# Fitting a minibinder to PTS sugar transporter subunit IIA

How do we cover a greasy patch of protein without stranding the polar groups around it? Our target, PTS sugar transporter subunit IIA, mixes leucines, isoleucines and tyrosines with histidines and arginines. Burying hydrocarbon pays, but a polar group that loses its water needs a new partner.

Here is the target: MSRDDIRRLLPEMEKSCFSDVLRPEHIILDLQADCLEQVYAELISTLVSDSKPEMRRLCLQDILDREKTASTFLGHGVALPHSISGGVKSLKAALGLKTQGFVCQQNRINIFLLCLCPEEQHRRYLHFIYRAANILLMPENRQDLLLANSTAQALEIMQIAY

And here is our starting minibinder, 81 residues long: SEEEERLLEERLLIVLGIVPVEYLDEETGEAFADAVEEILENKDLDADEKFKRLVEVAEATKEKILRDNPELRRRRRRRRR

Predicted complex (target, then binder):
């Protein structure tokens, strides 16, 4: 695999703003959930109105079903639970933080970036996840996220508004 | 399968997101690409183990780039302005 092959794998790099994808109200600085499924439900509640409980349940089931195919844990305390879902009309993400972390299958997870998208926006999801991985897999950025005092600080670290 | 191919594409993009590719010189880039190919072709590794190994190779490559370009260790990249 050459450098040219690597570049062919990358999504076309456009100047993309993802401020519609991850918003301040989608960020939970201190997750209150007691288990992994509750973490996902807590995060989905920032993306889907409580007046649409069927859509919340659909999104949750889609995330859980997607995890059955393969792990979404990245290591370093980071998980990227995600799915294609009819419960959303566009790519949406929620960020959840817990300094103590959650222990799951011998992994401690402090940072969850949950993503849902309709099938037609899967290409945009790939661009988003490429940028998110670049940020979340640097130790300095993870440390700064876990110390953030506001959702605005967390958004700045995630570099969403470019 | 189609699901397996999508999973691989997602995982490869995550792995490539670890490496600051704009600072990747030719020798380092070819070493990284060779390591990726070796992992992907290893039939003794399942998909999750392949992903773990790919992340490890990408992190090692990033560490080399950071050693060669110490300005990238700063809290914010210059392009964030």
């Amino acid at each position: 695999m050459s450098r040219d092959d690597i570049r062919r794998l990358l999504p076309e790099m456009e100047k993309s703003c993802f401020s519609d994808v991850l918003r301040p109200e989608h960020i939970i600085l201190d997750l209150q959930a007691d288990c992994l499924e509750q973490v996902y439900a807590e995060l989905i509640s920032t993306l889907v109105s409580d007046s649409k409980p069927e859509m919340r349940r659909l999104c949750l089931q889609d995330i859980l079903d997607r995890e059955k195919t393969a792990s979404t844990f990245l290591g370093h305390g980071v998980a990227l639970p995600h799915s294609i879902s009819g419960g959303v009309k566009s790519l949406k993400a929620a960020l959840g933080l817990k300094t103590q972390g959650f222990v799951c299958q011998q992994n401690r997870i402090n940072i969850f970036l949950l993503c849902l998208c309709p099938e037609e926006q899967h290409r945009r999801y790939l661009h988003f996840i490429y940028r998110a991985a670049n940020i979340l897999l640097m130790p300095e950025n993870r440390q700064d996220l876990l110390l953030a005092n506001s959702t605005a600080q967390a958004l700045e670290i995630m570099q969403i508004a470019y | 399968s189609e699901e397996e191919e999508r999973l691989l594409e997602e995982r490869l993009l995550i792995v490539l997101g670890i490496v600051p590719v704009e600072y990747l010189d030719e020798e380092t880039g070819e070493a990284f690409a060779d390591a990726v190919e070796e992992i992907l072709e290893n039939k003794d590794l399942d998909a999750d183990e392949k992903f773990k190994r790919l992340v490890e190779v990408a992190e090692a490559t990033k560490e080399k780039i950071l050693r060669d370009n110490p300005e990238l260790r700063r809290r914010r990249r210059r392009r964030r302005r």

All the structures and outcomes that follow are computed, so take them as plausible predictions that nobody has measured. Each design is made from the best so far, the current lead, and compared with it. Replacements are always in the binder.

## 1. R6F/E10R

The short version for R6F/E10R: predicted binding is worse. In the binder's first helix, Arg6 hydrogen-bonds to target His122, while Glu10 forms a salt bridge with target Arg66 and hydrogen-bonds to His82 and His122. The variant cannot be placed reliably. An arginine facing Arg66 suggests repulsion, but either replacement could be responsible.

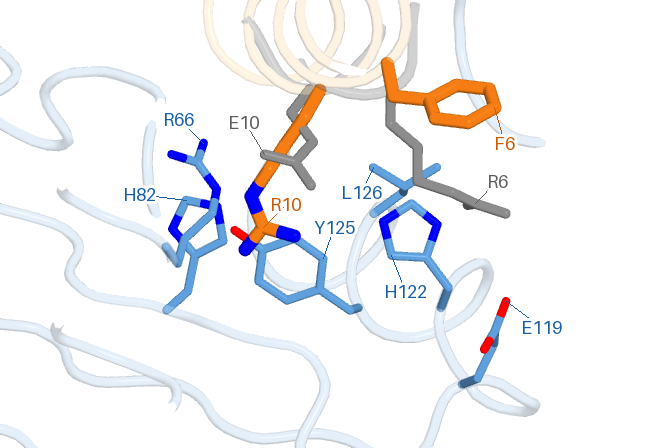
R6F/E10R laid onto the earlier pose near target Arg66, His82 and His122, with old side chains gray, new ones orange and target residues blue. Each close-up shows one of several predicted models, with close polar atoms joined by dashes; the description keeps to bonds found in a majority of the models.

## 2. R11L

Relative to the current lead, R11L is predicted to make a poorer binder. Arg11, on the same helix, hydrogen-bonds to the backbone of target Ser71. Leucine's side chain cannot do that, which may be why the model finds no convincing arrangement.

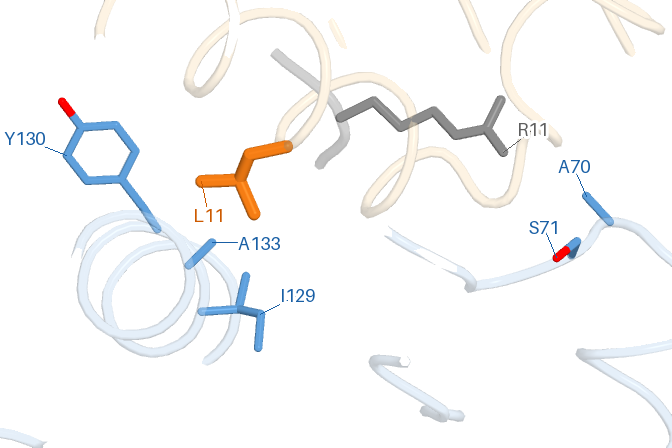
R11L near target Ala70 and Ser71.

## 3. E26D

With E26D, the binder is expected to bind about as before. In its second helix, Glu26 only grazes target Arg3, whereas the shorter aspartate forms a salt bridge with it. Perhaps the attraction merely repays the cost of shedding water. We keep glutamate.

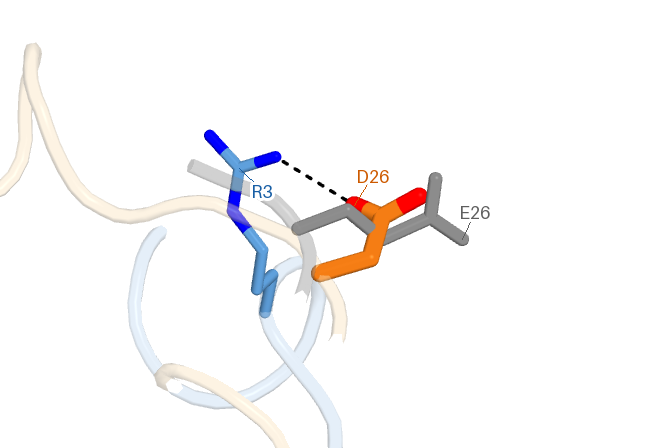
E26D beside target Arg3.

## 4. L13K

The computed outcome of L13K is a less stable complex. Leu13, in the binder's first helix, rests against target Leu126. Where lysine would sit is uncertain, but its charge probably suits this hydrophobic surface poorly.

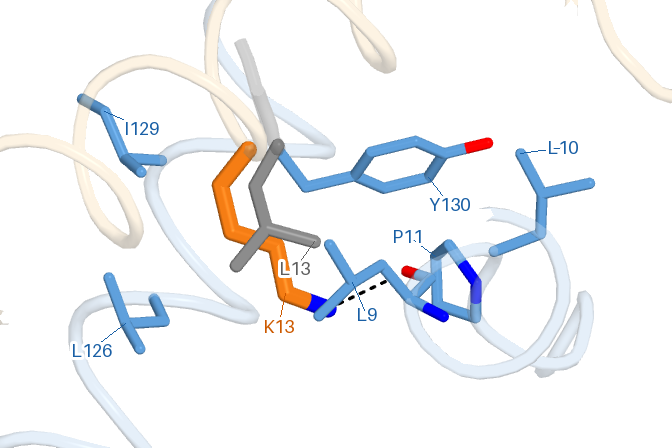
L13K near target Leu126, Ile129 and Tyr130.

## 5. I14T

In short, I14T is predicted to weaken binding. One residue along, binder Ile14 nestles against target Leu74 and Ile129. We have no dependable pose for the variant, though the smaller threonine presumably covers less and brings a hydroxyl into oily surroundings.

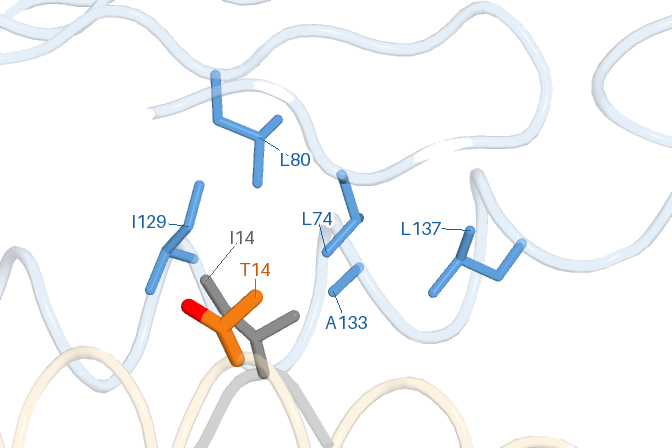
I14T among target Leu74, Leu80 and Ile129.

## 6. G17Y

Against the current lead, G17Y gives a poorer predicted binder. Near the end of the first helix, the backbone of binder Gly17 hydrogen-bonds to target Asn134. Such a close approach may leave no room for a ring, although the new geometry is unresolved.

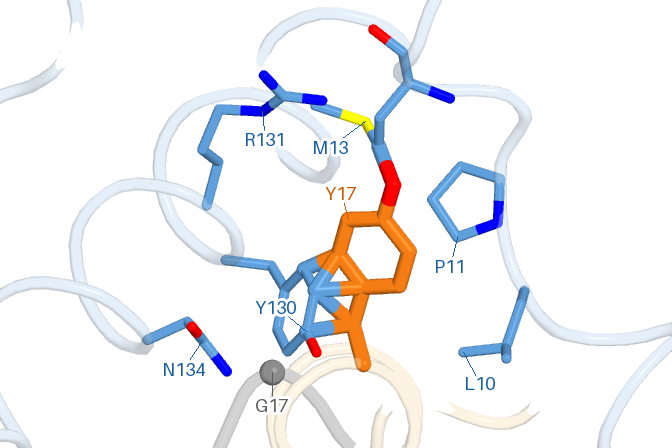
G17Y near target Tyr130 and Asn134.

## 7. G17E

Carrying G17E, the binder is expected to bind less readily. Again the model cannot settle on a pose, leaving the backbone bonding to target Asn134 in doubt. Since an aromatic and an acid both fare badly, size is a plausible common cause.

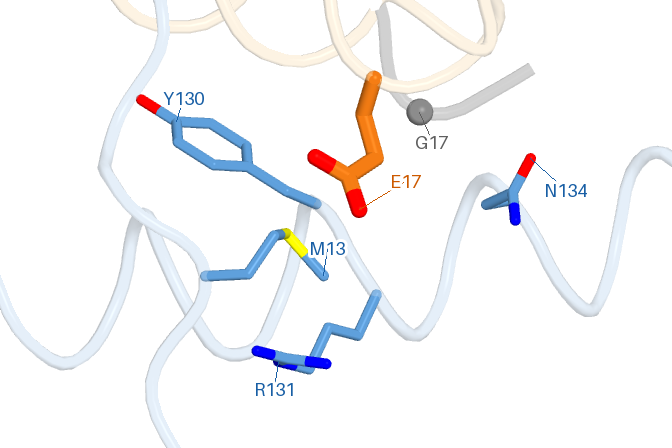
G17E near target Tyr130, Arg131 and Asn134.

## 8. V19P

V19P is predicted to destabilize the complex. Binder Val19 ends the first helix and only brushes target Asn134, and the variant's placement is unclear, so contacts explain little. Proline lacks an amide hydrogen and might distort this turn.

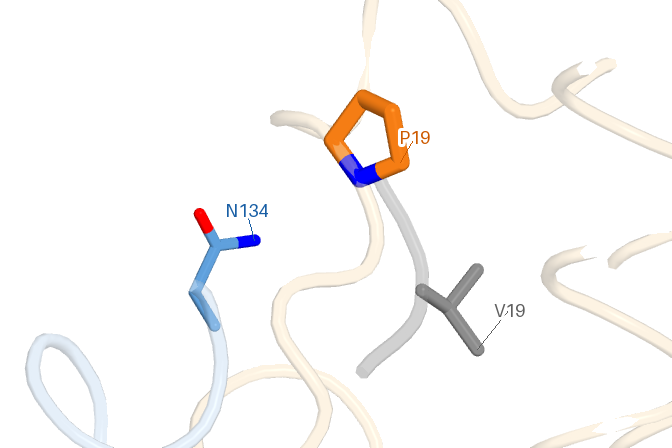
V19P laid onto the earlier pose beside target Asn134.

## 9. E10Q

The short version for E10Q: the model predicts worse binding. Glutamine keeps roughly the shape of binder Glu10 and can still hydrogen-bond, but it cannot form the salt bridge with target Arg66. No trustworthy pose emerges, and we infer that the negative charge matters.

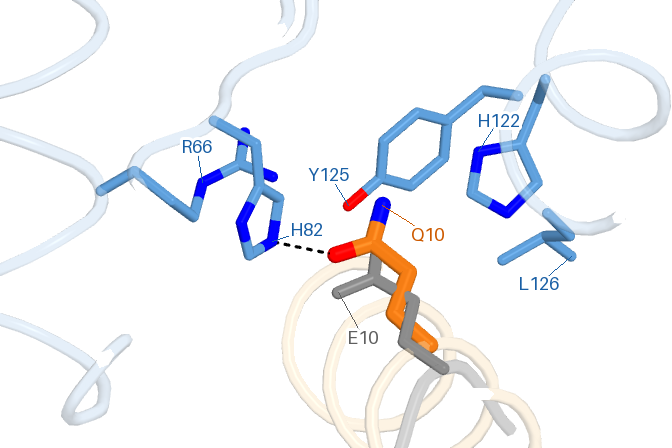
E10Q among target Arg66, His82 and His122.

## 10. L7F

Compared with the current lead, L7F makes a poorer binder in the model. Leu7, early in the binder's first helix, lies against target Ala70. Phenylalanine is also hydrophobic, so its broad, rigid shape may be the trouble, though we cannot locate the ring with confidence.

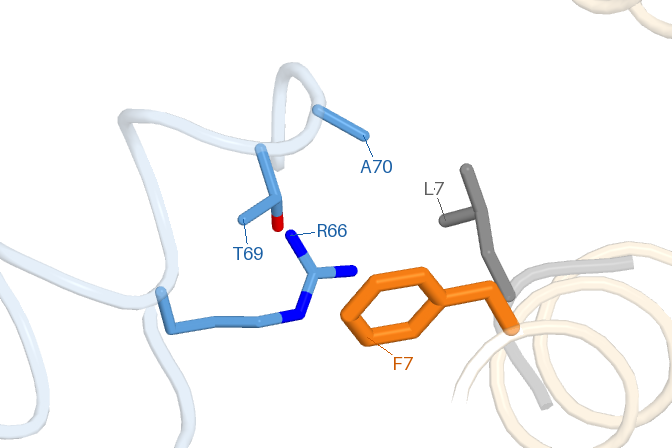
L7F near target Arg66, Thr69 and Ala70.

## 11. L7W

With L7W, the binder is predicted to engage the target less readily. Leucine's contact with target Ala70 again gives way to an uncertain pose. Taken together, the two aromatic replacements suggest limited room here.

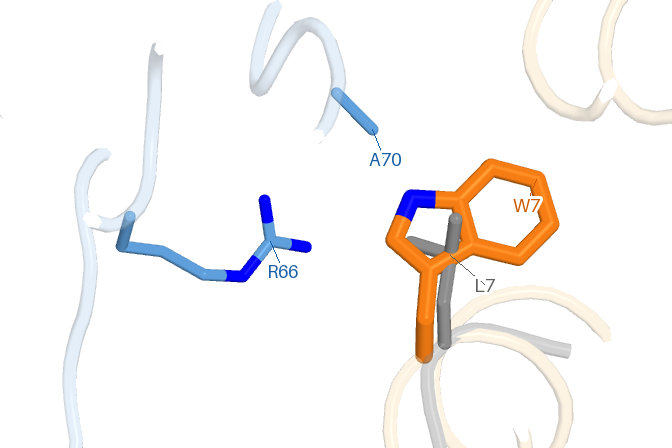
L7W beside target Arg66 and Ala70.

## 12. R6M

The modelled outcome of R6M is a destabilized complex. Binder Arg6 both leans on target His122 and hydrogen-bonds to it. Methionine keeps a long chain but lacks the charged, polar tip. That loss may matter, though without a reliable pose we cannot say how.

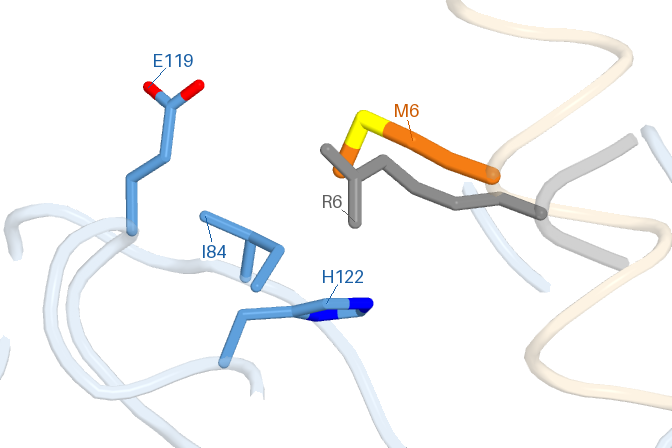
R6M near target Glu119 and His122.

## 13. L13F

In brief, L13F is predicted to improve binding. Where binder Leu13 meets target Leu126, phenylalanine also reaches the target's Met13, His127 and Tyr130. The wider packing apparently outweighs the loss of binder Arg6's hydrogen bond to target His122. Recalling lysine, we infer that this position rewards nonpolar surface. This design becomes the current lead.

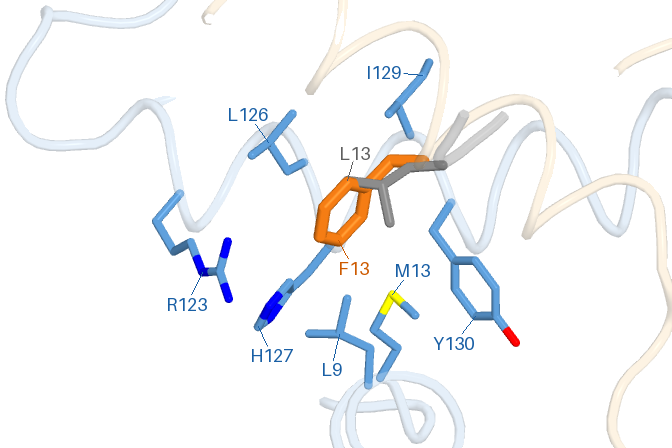
L13F among target Met13, Leu126, His127 and Tyr130.

## 14. E22G/E59L

Relative to the current lead, E22G/E59L makes a far better predicted binder. In the third helix, Glu59 hydrogen-bonds to target His76, whereas leucine lies against both His76 and target Leu137. Binder position 22, in a loop, has no lasting target contact before or after.

Added hydrophobic burial is a tempting explanation, but glycine could also relax the loop, and neither replacement is tested alone. We carry both forward.

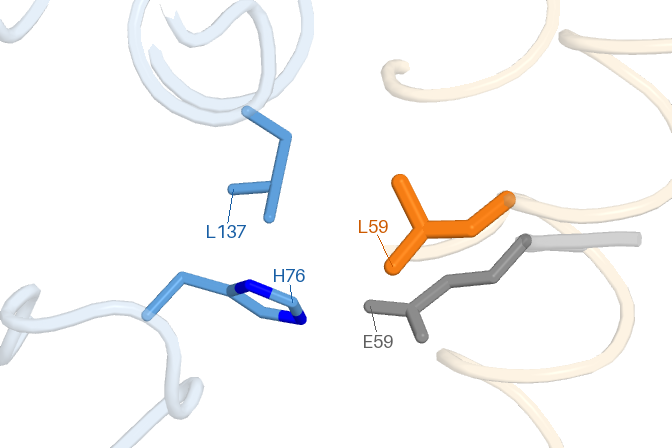
E59L beside target His76 and Leu137.

## 15. P20N

Given P20N, the binder is expected to bind more readily. Pro20, in the loop after the first helix, makes no persistent target contact, while asparagine hydrogen-bonds to target Tyr130.

The neighbours respond too. Binder Val21 gains a backbone hydrogen bond to that tyrosine, binder Ile18 meets target Ala133, and binder Tyr23 meets target Tyr162. Binder Lys62 loses its hydrogen bond to the backbone of target Leu137. Removing proline may let the loop settle closer, and this design is now the current lead.

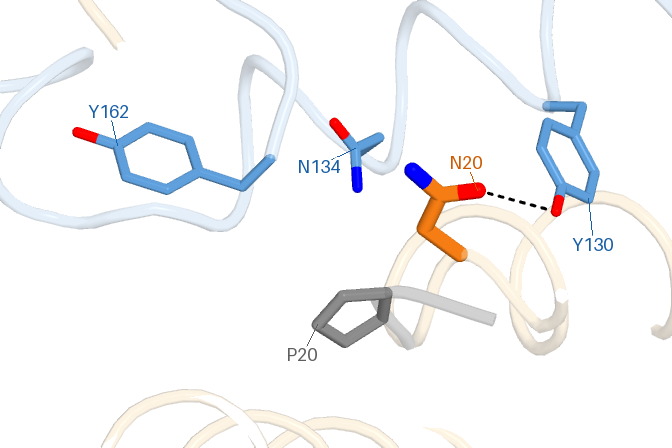
P20N near target Tyr130, Asn134 and Tyr162.

## 16. E10L/D25M

The predicted outcome of E10L/D25M is a greatly destabilized complex. Leucine cannot reproduce binder Glu10's polar bonds to target Arg66, His82 and His122, and the model loses any clear placement. Binder Asp25, in a loop, has no regular target partner. Our experience with E10Q points toward position 10, but D25M may contribute.

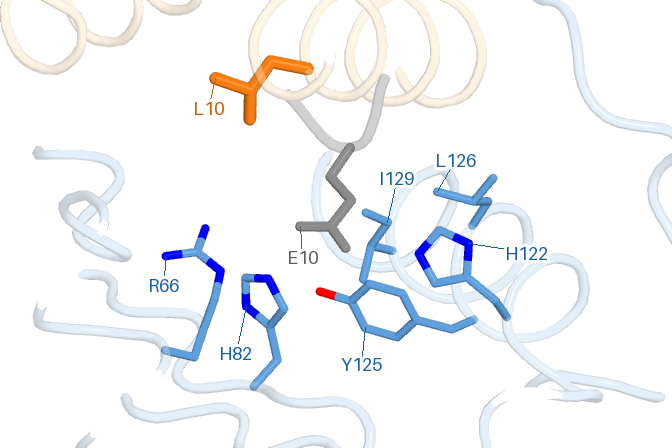
E10L laid onto the earlier pose among target Arg66, His82 and His122.

## 17. L16V/G17A

The short version for L16V/G17A: predicted binding is far worse. In the first helix, binder Leu16 touches target Ile6, Leu9 and Tyr130, and valine trades Ile6 for target Leu10. Binder Ala17 keeps the backbone hydrogen bond to target Asn134 and adds contact with Tyr130.

Elsewhere, binder Ile14 loses target Leu80 and Ala133, and binder Ile18 also loses Ala133. New hydrogen bonds, from binder Asn20 to target Asn134 and from binder Lys62 to target Leu137, apparently fail to compensate. Alanine's methyl may nudge the helix off its seat, but we cannot separate that from shortening Leu16.

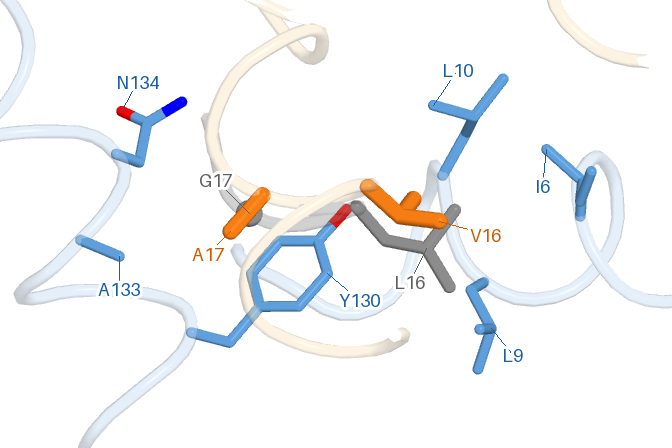
L16V/G17A near target Ile6, Leu9, Leu10, Tyr130 and Asn134.

## 18. G29D/L72F

Next to the current lead, G29D/L72F is predicted to be a roughly equivalent binder. In the second helix, Gly29 hardly reaches target Arg3, while aspartate forms a salt bridge with it. In the fourth, either side chain at position 72 only skims target Tyr162.

Binder Asn20 gains contacts with target Tyr130 and Asn134, but binder Val21 loses its bond to Tyr130, and binder Tyr23 leaves Tyr162. These changes may cancel, and we keep neither replacement.

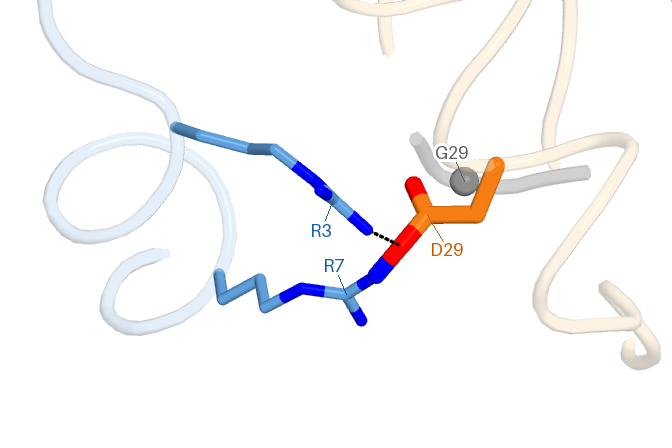
G29D beside target Arg3 and Arg7.

## What this target wants

The best design carries L13F/P20N/E22G/E59L. Its interface is modelled with confidence, and it is predicted to bind far better than the start.

Here is its sequence: SEEEERLLEERLFIVLGIVNVGYLDEETGEAFADAVEEILENKDLDADEKFKRLVEVALATKEKILRDNPELRRRRRRRRR

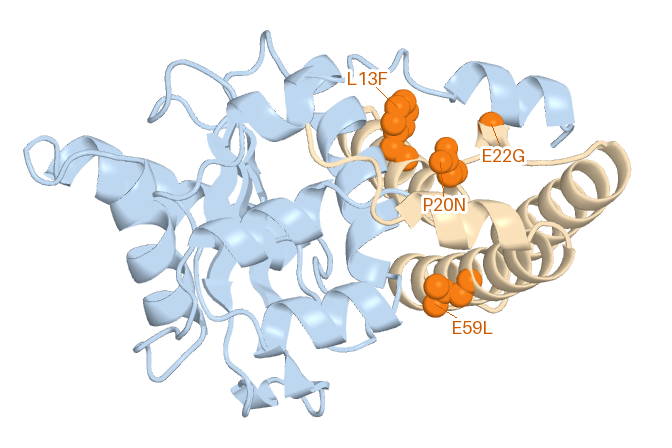
The final complex, with the target pale blue, the binder pale orange and side chains that differ from the start as orange spheres.

The predictions favor an interface built around the binder's first helix. Its polar positions call for glutamate at 10, facing target Arg66, His82 and His122, and arginines at 6 and 11. In the final model, those arginines pair with target Glu119 and the backbone of target Ser71, respectively.

For packing, they favor leucine at binder position 7, phenylalanine at 13 and isoleucine at 14, with the ring finally resting on target Leu9, Leu126 and Ile129. Binder Leu16 and Gly17 are best kept together. Beyond that helix, they favor asparagine at 20 for target Tyr130, and leucine at 59 against target His76 and Leu137, tested only alongside glycine at 22.

Added salt bridges to target Arg3 bring no evident predicted gain. Above all, the predictions advise against removing the charge at binder position 10, making 13 or 14 polar, putting rings at 7, adding bulk at 17, or placing proline at 19.